# Mutating a minibinder against a Burkholderia RNA-binding protein

The binder covers a largely hydrophobic strand and tail near the target's C-terminus, along with neighbouring strands, a helix and an acidic loop. The target is an RNA-binding protein from an unclassified Burkholderia, and the 87-residue binder meets it with helices 2 and 3. Every structure and outcome here is computed, not measured.

Target: MSDQTMPGVPGMVSIGRNTAMRLMIGNLPPDTSDEDLREFVNKYMPVEFASITHIDVEGEHPSVLLEVCGAEHVLLAEMQRRFHHLYWKGCELTAHVMLFSE

Starting binder: DIFLFLKNLEKIYEKAFEAAIKEDASKKEVKNFIKIHDAFNATIMKLLDKYPNDKEVQEALEKLAKLFNRKFIEFVLIQARKRRRAQ

The predicted pose of the binder on its target:
Amino acid sequence: MSDQTMPGVPGMVSIGRNTAMRLMIGNLPPDTSDEDLREFVNKYMPVEFASITHIDVEGEHPSVLLEVCGAEHVLLAEMQRRFHHLYWKGCELTAHVMLFSE
Amino acid sequence: DIFLFLKNLEKIYEKAFEAAIKEDASKKEVKNFIKIHDAFNATIMKLLDKYPNDKEVQEALEKLAKLFNRKFIEFVLIQARKRRRAQ
């Protein structure tokens, strides 16, 4: 994942240069594709992903780390509130903000 | 003293993490760590907003958040391995 400037993030230009703020979504259905995730998330919050990182890809309930373009912790906290305990495709999702993720 | 407060948050977090990653950790210990992670993450976010121009506080908050992020990912992976072994 390349490091990038996060435009529009007040007071964080130098702090966030080499790190990213991400949202972890867990307890996903097996075989969830990146396109499925983009479609699902954008249904509730129109955002663009800089990256999608898969965790525990072989498990029955995989997790992903989503890096959202231009996101600050306020936006990610709102996404966490929206998606945590949301039912999607028969799964109750978990969501956690990952501040200053590497 | 904000730096002492952050050091105490780190101690509490690491203790809860160690309890939750044990092979025989109870459901209560696992749930407790998740609650602590979410609460301390929210605290970091509030402090980032409260001290927006305090470079030393901002740097300490970033350092602590990076630690919590690494531990939480490790925790998620450990729980996933436990589930696979139980199947």
């Amino acid at each position: 994942m390349s490091d990038q400037t996060m435009p529009g993030v007040p007071g964080m230009v130098s702090i966030g240069r080499n790190t990213a703020m991400r949202l972890m979504i867990g307890n996903l259905p097996p075989d969830t594709s990146d396109e499925d995730l983009r479609e699902f998330v954008n249904k509730y919050m129109p955002v663009e992903f800089a990256s999608i990182t898969h965790i525990d890809v072989e498990g029955e309930h995989p997790s992903v780390l989503l890096e959202v373009c231009g996101a600050e912790h306020v936006l990610l906290a709102e996404m966490q509130r929206r998606f945590h305990h949301l039912y999607w495709k028969g799964c109750e999702l978990t969501a956690h903000v990952m501040l200053f993720s590497e | 003293d904000i730096f002492l407060f952050l050091k105490n948050l780190e101690k509490i977090y690491e203790k809860a993490f160690e309890a939750a990653i044990k092979e025989d950790a109870s459901k209560k210990e696992v749930k407790n760590f998740i609650k602590i992670h979410d609460a301390f993450n929210a605290t970091i976010m509030k402090l980032l907003d409260k001290y927006p121009n305090d470079k030393e506080v901002q740097e300490a908050l970033e350092k602590l958040a990076k630690l919590f992020n690494r531990k939480f990912i490790e925790f998620v992976l450990i729980q996933a391995r436990k589930r696979r072994r139980a199947q």

Each trial mutates the best design so far and is compared with it. Mutated positions always belong to the binder.

## Trial 1: What follows from N to L at position 8, H to R at 37, N to I at 41 and L to K at 77?

Prediction: Binding is expected to rise, and all four mutations carry forward. On helix 2, R37 hydrogen-bonds to the backbone of target V97, which H37 only grazed. I41 gives up N41's bond to that backbone and packs against target L99, so the pair plausibly adds hydrophobic contact while preserving a polar anchor. K77 touches target I55 as L77 did, and position 8 stays off the interface.

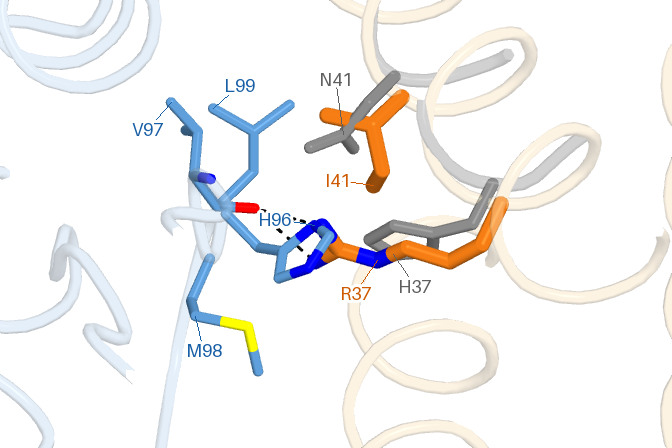
N to I at 41 and H to R at 37 near target V97 and L99, with old side chains gray, new ones orange and target residues blue. In every panel, a dashed line is a polar contact in that particular model; only those that persist from model to model count as bonds in the text.

## Trial 2: What about L to V at position 48, E to S at 59, E to Y at 62 and R to H at 84?

Prediction: The set is predicted to diminish binding. Y62 reaches target I15 as well as F100, S59 brushes I15, and H84 and binder R81 settle against target E58. However, the shorter V48 scarcely reaches target F100 and binder K66 leaves it, which may outweigh those gains.

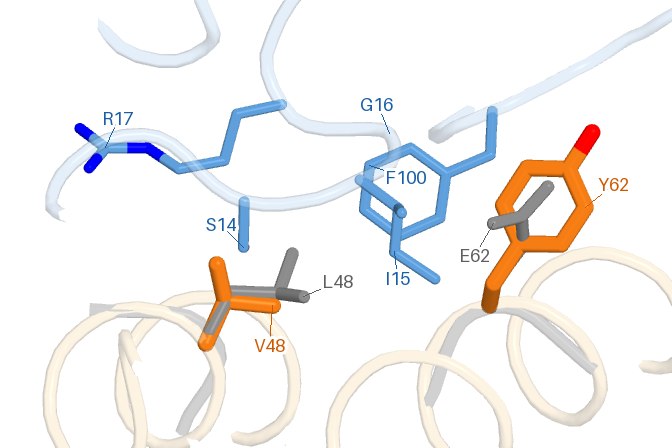
E to Y at 62 and L to V at 48 near target I15 and F100, with the old binder overlaid on the new pose.

## Trial 3: How do E to Q at position 59, E to I at 62, A to V at 65 and K to N at 66 fare?

Prediction: Predicted affinity falls sharply, and no reliable binding arrangement emerges. Binder E62, A65 and K66 all lay against target F100, so remodelling this face of helix 3 may spoil the ring's seat.

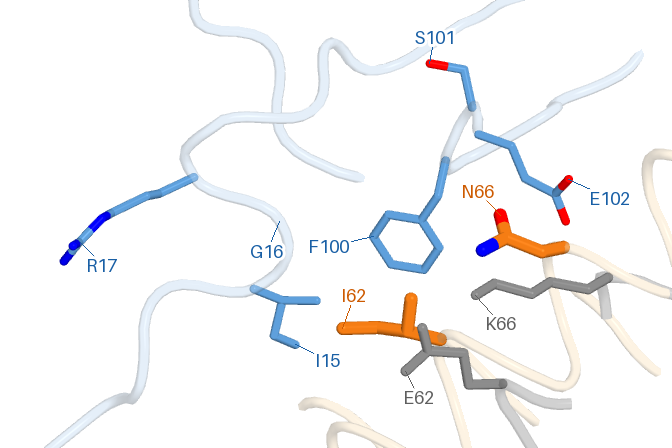
K to N at 66 and E to I at 62 near target I15 and F100.

## Trial 4: What does A to G at position 42 do?

Prediction: The mutation is predicted to be tolerated, with little change, and is not kept. Neither residue at this helix 2 position makes lasting contact with the target.

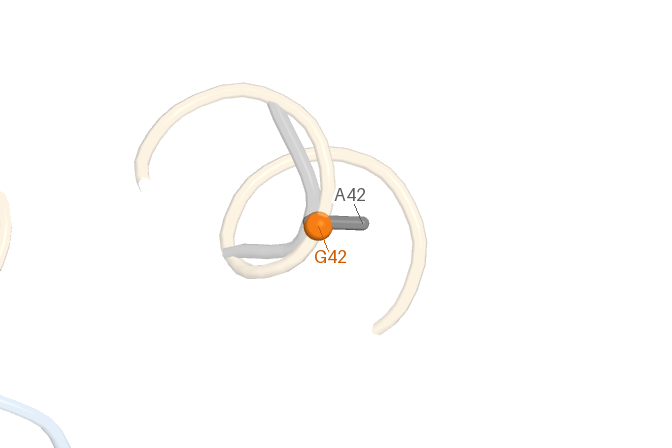
A to G at 42, with no target residue close enough to draw.

## Trial 5: What does R to H at position 84 do alone?

Prediction: It is predicted to be advantageous and is kept. Near the end of helix 3, R84 only skimmed target E58. H84 rests against it, and binder R81 gains packing and a salt bridge there. The compact ring may leave room for R81 to pair with the acid. Trial 2's loss therefore probably came from its other mutations.

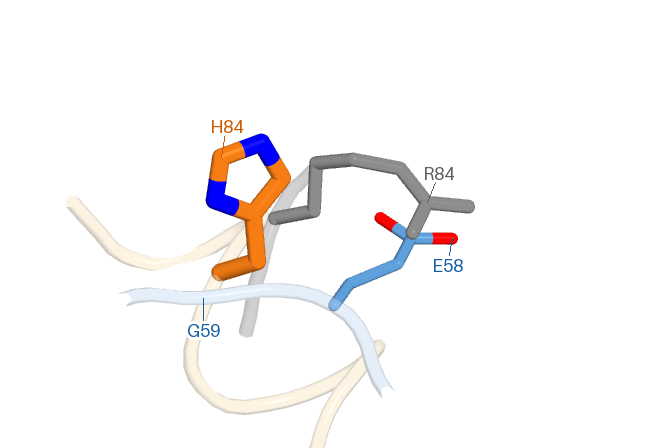
R to H at 84 beside target E58 and G59.

## Trial 6: What follows from S to T at position 26, R to H at 37, K to G at 46 and H to R at 84?

Prediction: Predicted affinity falls. H37 loses the hydrogen bond to target V97's backbone. R84 forms a salt bridge with target D56, but binder R81 lets go of target E58. Undoing these earlier gains is the likely cost, since positions 26 and 46 lie off the interface.

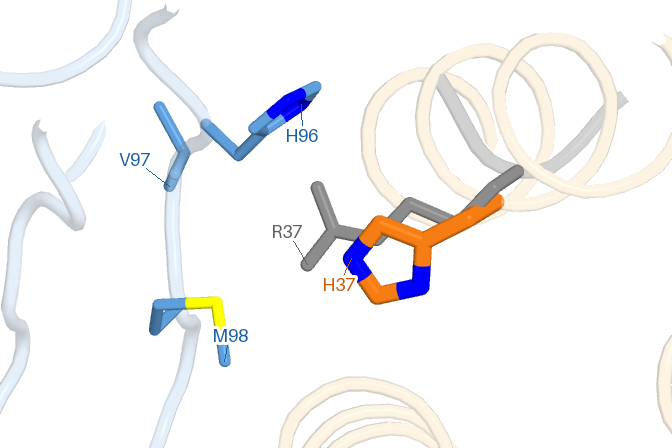
R to H at 37 beside target H96, V97 and M98.

## Trial 7: What about I to P at position 44, A to I at 65, N to S at 69 and R to P at 70?

Prediction: The combination is predicted to be severely damaging. P44, I65 and S69 all retain contact with target L99, but binder L48 leaves target F100 and binder D49 loses its hydrogen bond to target H73. Proline cannot donate a backbone hydrogen bond, so placing one in each binding helix may distort both.

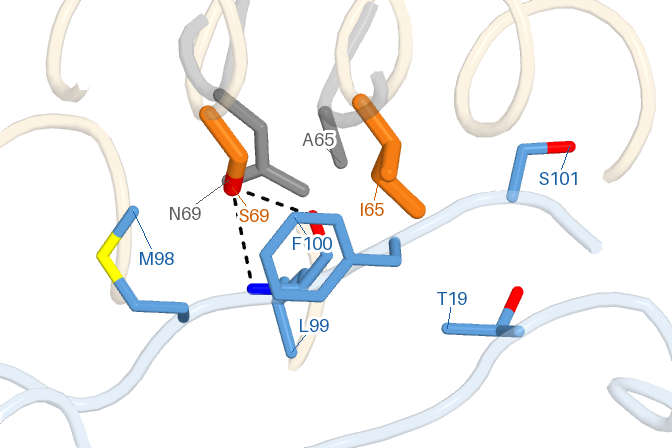
A to I at 65 and N to S at 69 near target M98, L99 and F100, with the old binder overlaid on the new pose.

## Trial 8: How do E to Q at position 62, V to L at 76, K to E at 77 and A to I at 80 fare?

Prediction: Binding is expected to drop steeply. Q62 still meets target F100, while the larger L76 and I80 reach target M24 and D56. Yet E77 withdraws from the acidic loop, possibly repelled, and binder R81 loses its salt bridge to target E58.

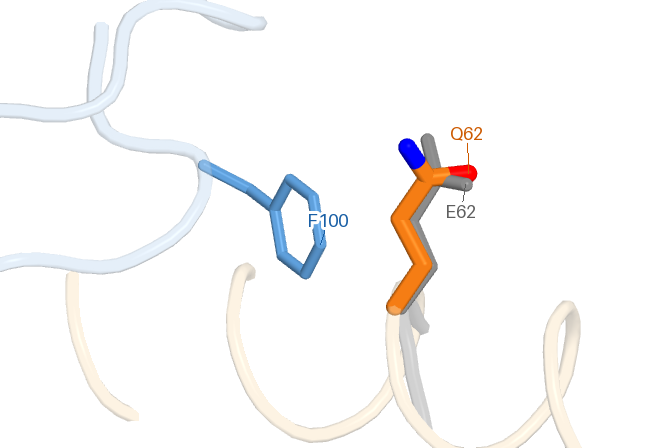
E to Q at 62 beside target F100, with the old binder overlaid on the new pose.

## Trial 9: What follows from D to Y at position 49, R to L at 70, K to R at 77 and A to E at 80?

Prediction: These mutations are predicted to diminish binding greatly. Y49 trades the hydrogen bond to target H73 for contact with target M12. R77 bonds to target D56's backbone, but E80, against target V57, brings negative charge to an acidic loop. That mismatch may contribute, as may binder K66 losing its salt bridge to target E102.

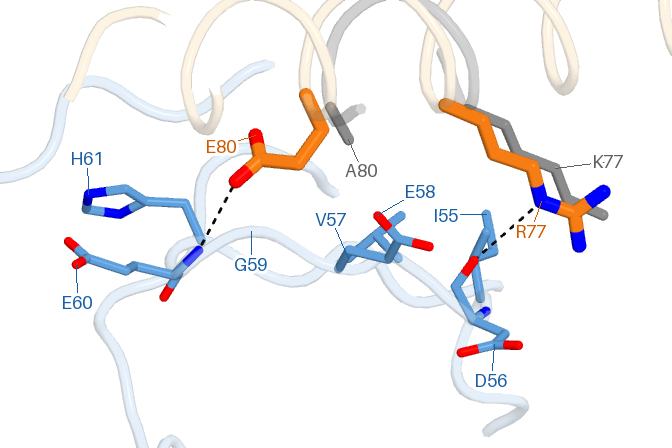
A to E at 80 and K to R at 77 beside target D56, V57 and E58.

## Trial 10: What does E to W at position 62 do?

Prediction: This single mutation is predicted to be highly damaging, leaving no dependable model of the complex. E62 lay against target F100, and the bulky indole may not fit there, although the uncertain structure cannot confirm this.

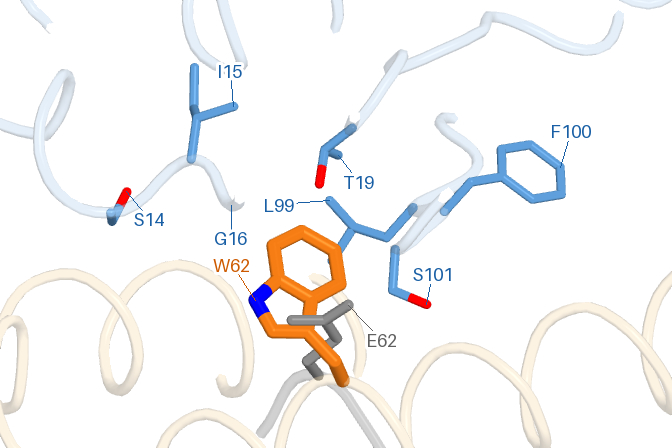
E to W at 62 near target I15, L99 and F100.

## Trial 11: What about I to A at position 41, L to F at 48, R to K at 70 and A to L at 80?

Prediction: Predicted affinity plunges, and the binder's placement becomes uncertain. A41 shortens a side chain that covered target V97 and L99, while F48 and L80 add bulk where their predecessors met target F100 and V57. Either a cavity or crowding could be responsible.

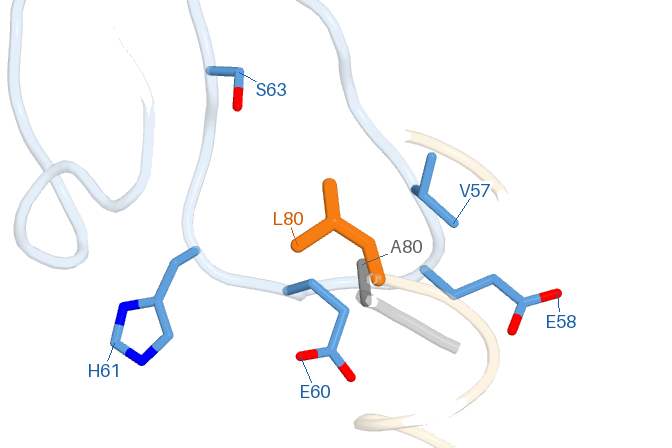
A to L at 80 near target V57, E58 and S63.

## Trial 12: What does N to S at position 69 do alone?

Prediction: Predicted affinity holds about level, and N69 stays. Serine preserves the hydrogen bond to target L99's backbone while exchanging contact with target M98 for S101. That bond may be what matters here, and trial 7's loss probably arose elsewhere.

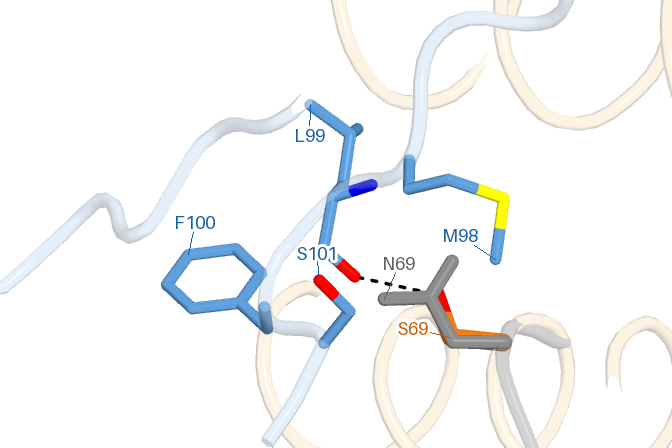
N to S at 69 beside target M98, L99 and S101.

## Trial 13: How do R to Q at position 37, E to K at 62, V to P at 76 and K to R at 77 fare?

Prediction: The set is predicted to be very damaging. K62 stays on target F100 and R77 leans on target V57, but Q37 loses the backbone bond to target V97. P76 may bend helix 3: binder R83 now pairs with target E60, while binder R81 abandons target E58.

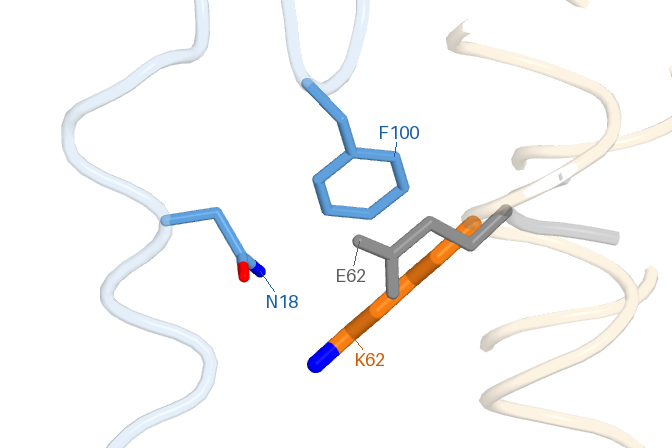
E to K at 62 near target N18 and F100.

## Trial 14: What follows from D to E at position 38, L to V at 48, E to L at 62 and K to I at 77?

Prediction: Predicted affinity falls a long way, and the binder shifts. L62 gains target I15 and I77 packs against target I55 and D56. Meanwhile E38 loses the hydrogen bond to target H96, V48 leaves target F100, and binder D49 releases target H73. The added hydrophobic contact apparently cannot offset helix 2's loosened hold.

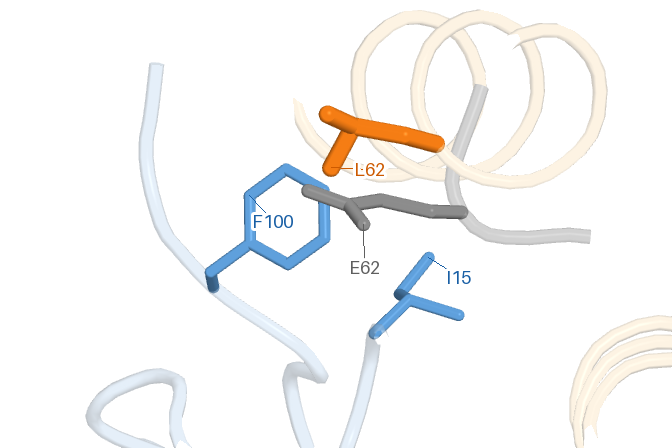
E to L at 62 beside target I15 and F100.

## Trial 15: What about K to R at position 31, I to L at 34, K to T at 55 and R to K at 70?

Prediction: Together they are predicted to boost binding, and all carry forward. L34 grazes target H96 as I34 did, the others make no lasting contact, and binder D38 loses its hydrogen bond to H96. The contacts do not explain this gain.

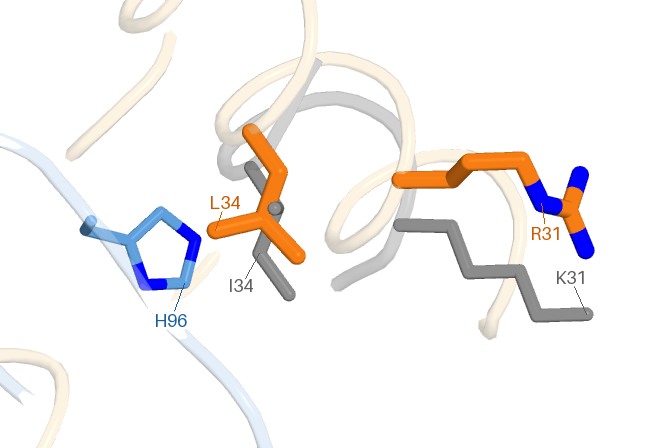
I to L at 34 and K to R at 31, with target H96.

## Trial 16: How do D to S at position 38, I to F at 41, E to L at 62 and R to I at 81 fare?

Prediction: Binding is expected to diminish drastically, with no trustworthy placement of the binder. I81 cannot form R81's salt bridge to target E58, F41 may crowd target L99, and L62 alters a contact with target F100. D38 had only marginal contacts to lose, but no single cause is isolated.

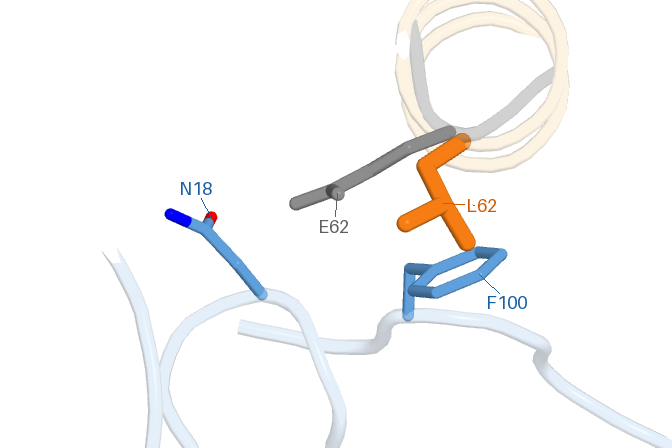
E to L at 62 near target N18 and F100, with the variant overlaid on the earlier pose.

## The final design

The best design overall comes from trial 15 and combines the mutations of trials 1, 5 and 15. It is predicted to bind far better than the start, with a confidently modelled interface.

Final binder: DIFLFLKLLEKIYEKAFEAAIKEDASKKEVRNFLKIRDAFIATIMKLLDKYPNDTEVQEALEKLAKLFNKKFIEFVKIQARKRHRAQ

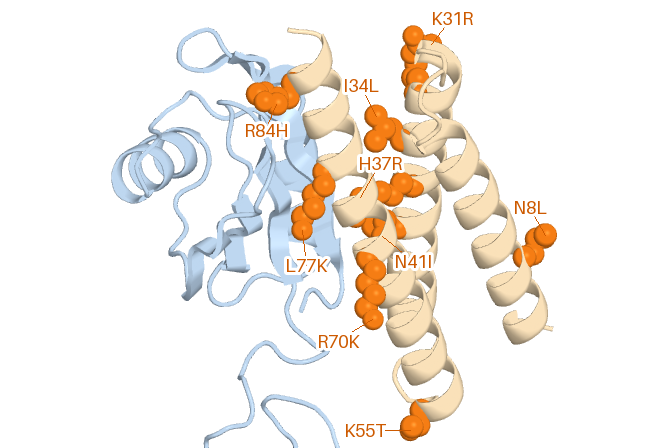
The final complex, with the target pale blue, the binder pale orange and side chains that differ from the start as orange spheres.

## What this target wants

The predictions favor hydrophobic cover for target L99 and F100, supplied by binder I41, I44, M45, L48 and A65, with E62 and K66 also against F100. Binder F72, I73 and V76 extend that cover over target M98 and M24.

They also favor polar anchors: binder R37 to target V97's backbone, binder D49 to target H73, and N or S at position 69 to target L99's backbone. At the acidic loop, the preferred arrangement is binder H84 with R81 paired to target E58, beside a small A80.

The clearest thing to avoid is W at position 62, and every other replacement of E62 also appears in a variant with weaker predicted binding. Prolines in the binding helices, acids facing the acidic loop, resizing L48 and enlarging A80 look unfavorable too, though each is tested only alongside other mutations.